# Side-chain changes in a minibinder against a Synechocystis DUF1257 protein

The binder covers a surface made of a long helix, the loop that follows it, and the terminal strand of a DUF1257 domain-containing protein from Synechocystis. It is an 88-residue minibinder, and its first strand pairs with that target strand while its first helix lies against the target's helix and loop. All structures and binding effects described here are computed, and none has been tested by experiment.

Target sequence: MSHFSTLRTKITNAEVLTSSLNDLGITTKTEADVRGYNGQRIRADIVAVLDGDYDLGWSRNGDGSFDLIADLWGVAKKHNQTELINSINQKYAVNQTLAEVKQRGLQNANVKLVVH

Starting binder: QENRENLVILVFEVEEEDLPLAEEFLERLAREFPDVAFIVRLKGEPGRGIAFFRDNGEVVRSEYARLPSGRVISSNPRGKELFERVLQ

Every mutation is in the binder. Each mutant is compared with its parent, the best design up to that point.

## Glu5Met + Arg85Met

This double mutant scores above the starting design and becomes the parent. In the binder's opening loop, Glu5 only grazes target His116, whereas Met5 packs against target Asn86 and Gln90. Position 85, in the second helix, rests on target His116 as either arginine or methionine. Replacing charged groups with flexible nonpolar ones may suit these spots, but neither mutation can be credited separately.

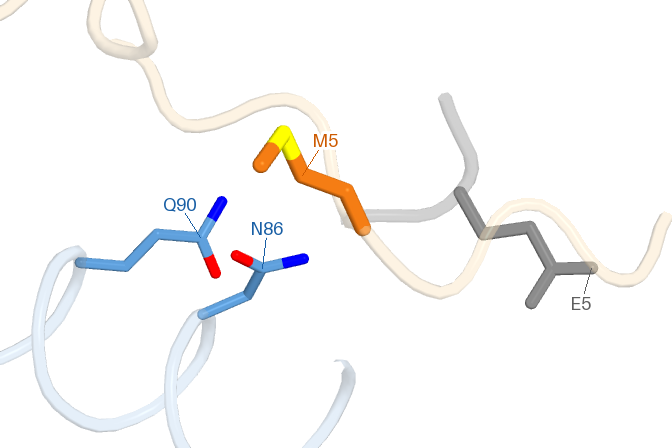
Glu5Met beside target Asn86 and Gln90, with the old binder laid onto the new pose; the old side chain is gray, the new one orange and target residues blue. Only one of the repeated predictions is pictured each time, with dashes for its possible hydrogen bonds; a bond that most other predictions lack is treated as absent in the text.

## Phe12Tyr

The calculation strongly disfavors Phe12Tyr. Phe12 projects from the first strand onto target Thr97, Val101 and Val111, and with tyrosine the model cannot place the binder reliably. The added hydroxyl may be unwelcome on this largely nonpolar patch, though no dependable structure shows why.

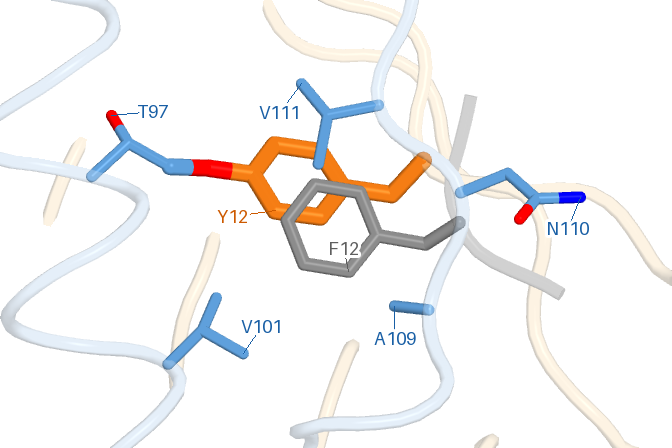
Phe12Tyr with target Thr97, Val101, Ala109, Asn110 and Val111.

## Leu10Ile

Leu10Ile scores level with the parent, which is retained. Leu10, also on the first strand, reaches target Val94 and Thr97 in the helix and Leu113 in the strand. Isoleucine keeps the helix contacts but loses Leu113, and binder Ile9 stops packing on target Val114. A hydrocarbon of the same size appears to serve despite its different branching.

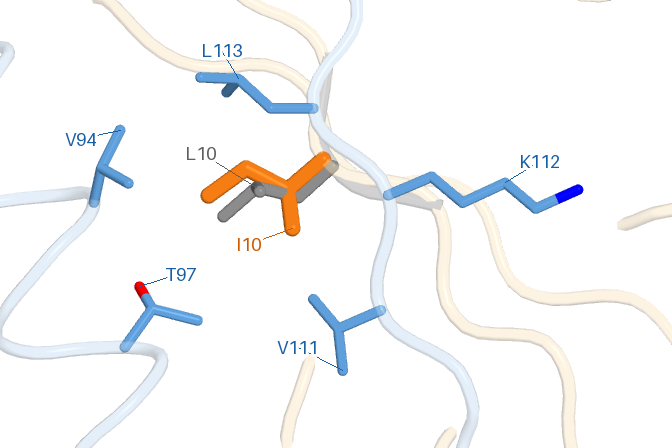
Leu10Ile with target Val94, Thr97, Val111, Lys112 and Leu113.

## Leu10Gln

The Leu10Gln mutant is predicted to bind more weakly and is set aside. Glutamine packs on target Val94 and Thr97 and gains a hydrogen bond to the threonine. It loses the same contacts as isoleucine did, so polarity is the likelier problem: one hydrogen bond may not repay the cost of taking an amide out of water.

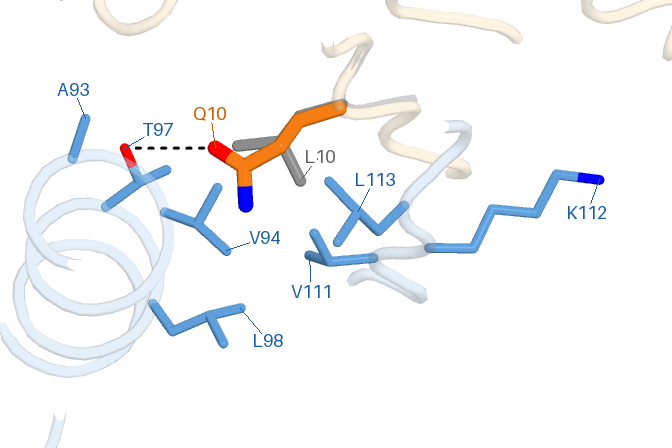
Leu10Gln among target residues including Val94, Thr97 and Leu113.

## Asp35Leu

Asp35Leu is favored by the calculation and is carried forward. In the loop after the binder's first helix, Asp35 hardly reaches target Gln90. Leu35 packs on target Asn86 and Gln90, and its backbone forms a hydrogen bond to Gln90. The gain could come from the packing, the backbone bond or simply the removal of a carboxylate from the edge of the interface.

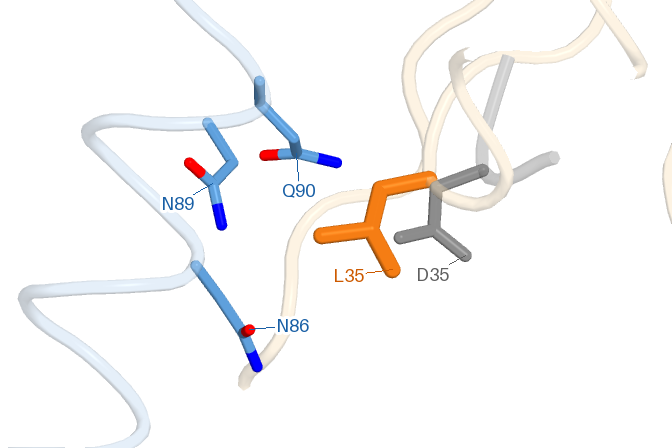
Asp35Leu beside target Asn86, Asn89 and Gln90.

## Val36Ala

Val36Ala scores far below the parent and is discarded. Val36, in the same loop, brushes target Gln90 and Ala93; alanine makes no lasting contact, while binder Asn6 gains one with target His116. Such small changes do not explain so large a drop. The valine may support the binder's own structure here.

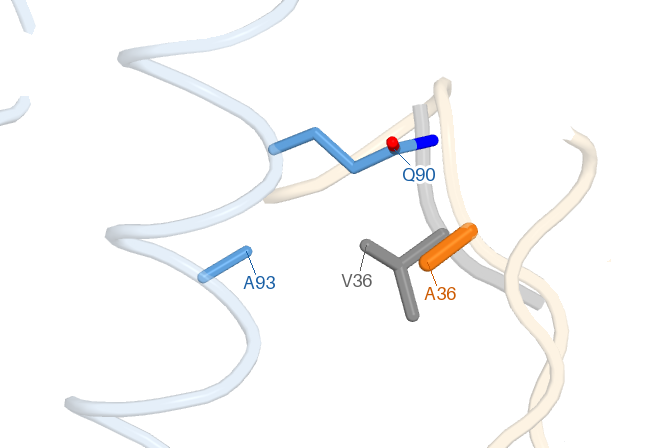
Val36Ala near target Gln90 and Ala93.

## Leu10Tyr

By the model, Leu10Tyr is much less likely to bind, and leucine stays. Tyrosine keeps target Val94 and Leu113, exchanges Thr97 for Leu98 and hydrogen-bonds to Asn95. Meanwhile, binder Met5 loses target Asn86 and Gln90, and binder Asn6 loses its backbone bond to Gln90. The ring seems too bulky to fit without displacing the binder's opening loop.

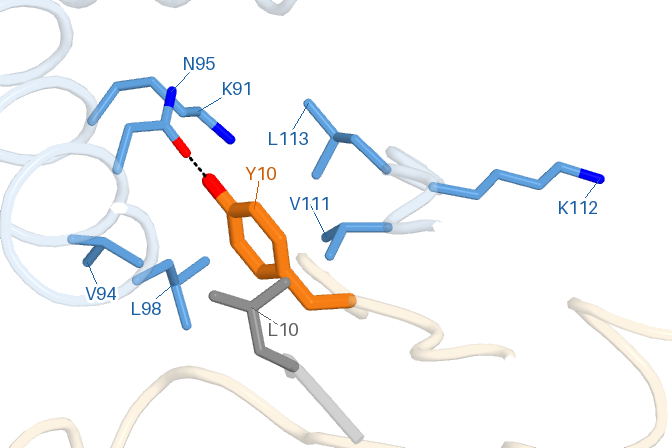
Leu10Tyr among target residues including Val94, Asn95, Leu98 and Leu113.

## Leu35Gly + Val36Ala

This pair is markedly inferior by the score and is not kept. In the parent, these loop residues lie against target Asn86, Gln90 and Ala93; the mutant yields no trustworthy complex. Val36Ala caused a large drop alone, so the result says little about the glycine.

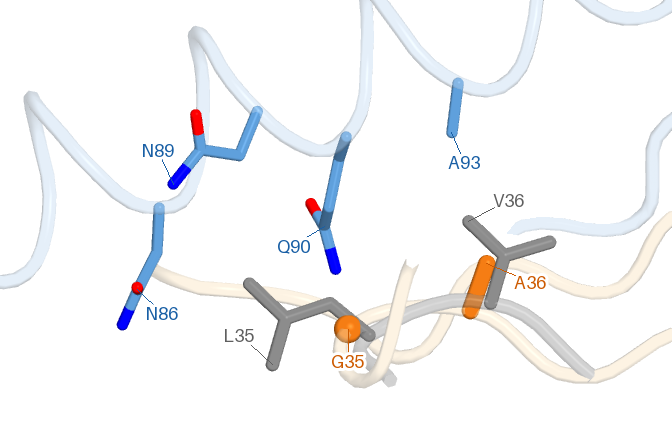
Leu35Gly + Val36Ala with target Asn86, Asn89, Gln90 and Ala93.

## Leu29Lys

Leu29Lys is predicted to bind more tightly and becomes the new parent. Leu29, in the first helix, packs on target Thr97. Lysine instead forms a salt bridge with target Glu100, and binder Phe38 now packs on Thr97. Two other salt bridges disappear, from binder Glu13 to target Lys112 and from binder Arg28 to target Glu100. The benefit plausibly comes from a well-placed charge pair, gained while the threonine stays covered.

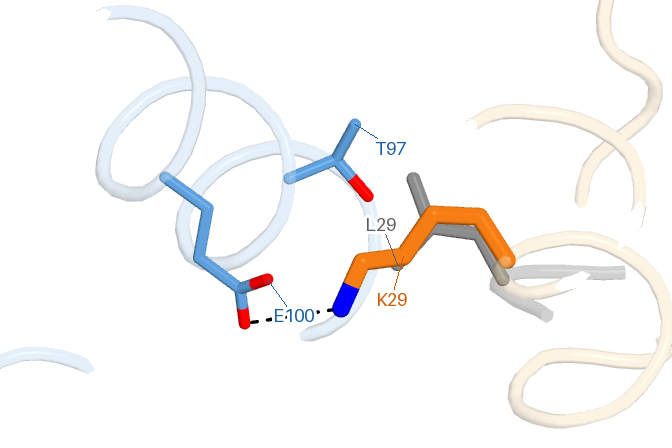
Leu29Lys beside target Thr97 and Glu100.

## Arg41Asp + Lys43Gly

The calculation is indifferent to this pair, so the parent stands. Arg41, on the second strand, lies near the similarly charged target Lys112, and Lys43, in the following loop, hydrogen-bonds to the backbone of target Asn108. Neither replacement holds a contact with the target. Relief of repulsion could offset the lost bond, or both may matter little.

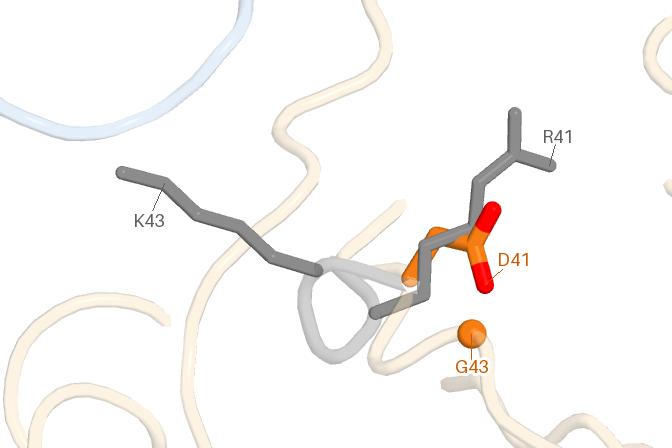
Arg41Asp + Lys43Gly, with the old binder laid onto the new pose and no target residue close enough to be drawn.

## Asn3Leu + Asp18His

This mutant scores about the same as the parent and is not adopted. Position 3, in the opening loop, only skims target Asn80 and Glu83 with either side chain. In the first helix, His18 brushes target Gly105 and Leu106, where Asp18 brushed only the leucine. Both sites seem too peripheral for these changes to count.

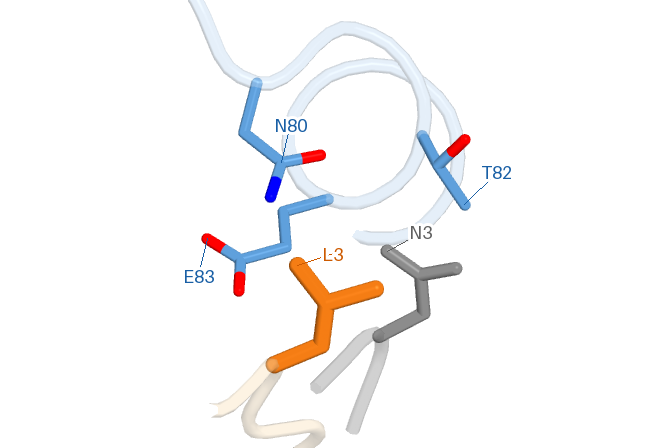
Asn3Leu near target Asn80, Thr82 and Glu83.

## Arg41Asp

Alone, Arg41Asp is neither favored nor disfavored, and arginine remains. The aspartate removes the positive charge near target Lys112 but forms no salt bridge with it. Binder Glu13 gains contacts with target Asn110, and binder Leu10 trades target Val94 for Val111. The repulsion therefore appears minor and, given the previous mutant, so does the Lys43 hydrogen bond.

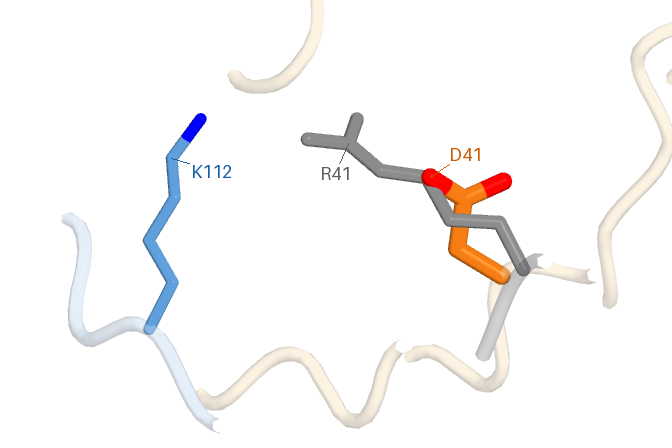
Arg41Asp near target Lys112.

## Phe12Tyr with Leu35 and Lys29

In the current parent, Phe12Tyr is inferior by the score and is again dropped, though the penalty is milder than before. Tyrosine now occupies the same patch as phenylalanine, on target Thr97, Val101 and Val111. Binder Val14 loses target Ala109, while binder Arg28 regains its salt bridge to target Glu100. The hydroxyl finds no hydrogen-bonding partner on the target, consistent with a preference for a purely nonpolar ring.

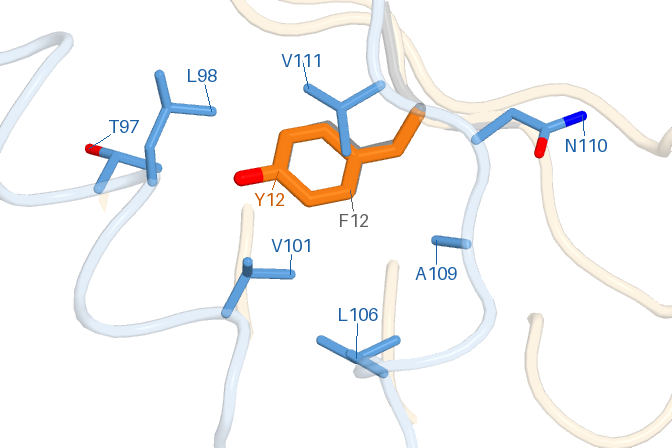
Phe12Tyr among target residues including Thr97, Val101, Ala109 and Val111.

## Leu35Gly

Predicted binding is essentially unchanged by Leu35Gly, and leucine is kept. Glycine gives up the packing on target Asn86 and Gln90 but preserves the backbone hydrogen bond to Gln90. The earlier gain at this position thus probably owes more to that bond, or to losing the aspartate, than to the leucine side chain. The result also points to Val36Ala as the main liability in their double mutant.

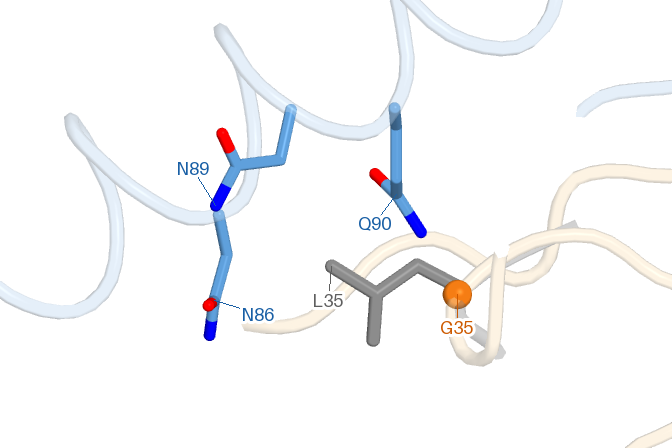
Leu35Gly beside target Asn86, Asn89 and Gln90.

## Leu7Met + Phe38Tyr

This pair scores on a par with the parent, which stays in place. Position 7, on the first strand, keeps its backbone hydrogen bond with target His116, and position 38, on the second, still packs on target Thr97. Binder Arg4 gains a backbone bond to target Ser87, and binder Glu13 recovers its salt bridge with target Lys112, without evident benefit. Both mutations are conservative and preserve their positions' roles.

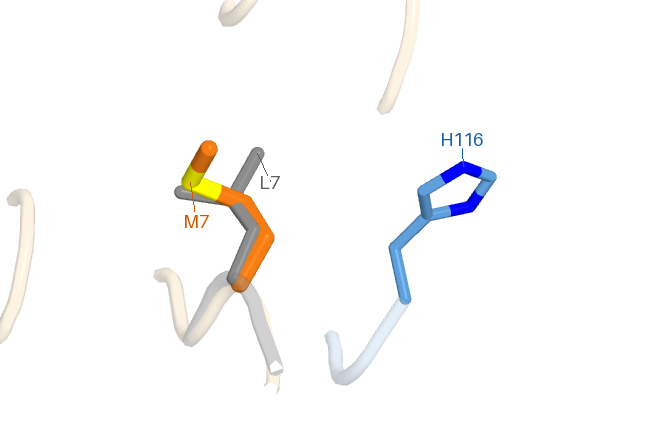
Leu7Met beside target His116.

## Gln1Asn + Leu21Gln

By the model, this mutant is about as likely to bind as the parent, and it is not taken further. The binder's first residue has no persistent target contact in either form. In the first helix, Gln21 retains Leu21's packing on target Leu106 but loses Gly105. An amide may be tolerated here, unlike at position 10, because it can stay partly in water.

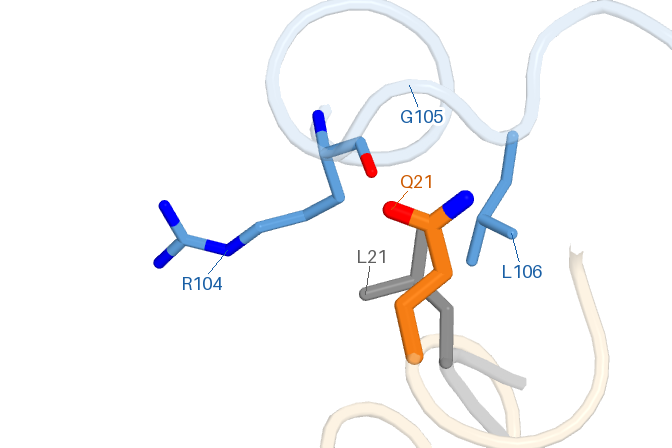
Leu21Gln beside target Arg104, Gly105 and Leu106.

## Glu13Ala

Glu13Ala makes no appreciable difference to the score, and the parent is retained. This first-strand position hydrogen-bonds to target Asn110 backbone to backbone, which alanine does equally well. The glutamate's salt bridge to target Lys112 is already absent in the parent, so its side chain appears dispensable.

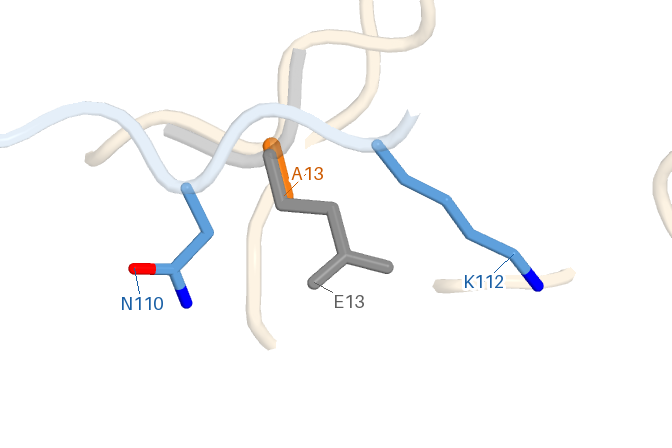
Glu13Ala near target Asn110 and Lys112.

## The final design

The best design carries Glu5Met + Leu29Lys + Asp35Leu + Arg85Met. It scores far above the starting binder, and its interface is predicted with confidence.

Final binder: QENRMNLVILVFEVEEEDLPLAEEFLERKAREFPLVAFIVRLKGEPGRGIAFFRDNGEVVRSEYARLPSGRVISSNPRGKELFEMVLQ

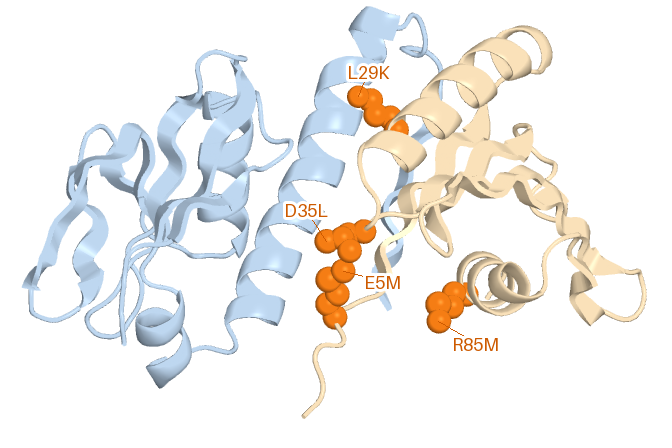
The final complex, with the target pale blue, the binder pale orange and side chains that differ from the start as orange spheres.

## What the target wants from a binder

The predictions favor a strand whose positions 7, 9, 11 and 13 pair through the backbone with target His116, Val114, Lys112 and Asn110. Between them, position 10 does best with a medium-sized aliphatic side chain against target Val94 and Thr97, and position 12 with phenylalanine against target Thr97, Val101 and Val111.

Around this core, the model favors lysine at binder position 29 facing target Glu100, with an aromatic ring at 38 covering target Thr97. It prefers leucine or glycine to aspartate at 35, where the backbone bonds to target Gln90, and valine to alanine at 36. Methionines at 5 and 85 are favored as a pair. Binder Phe25 and Phe33 also pack on the target helix, but they were not varied.

The substitutions to avoid, by these predictions, are glutamine or tyrosine at 10, tyrosine at 12 and alanine at 36. Adjusting the binder's charges near target Lys112 brings no predicted gain.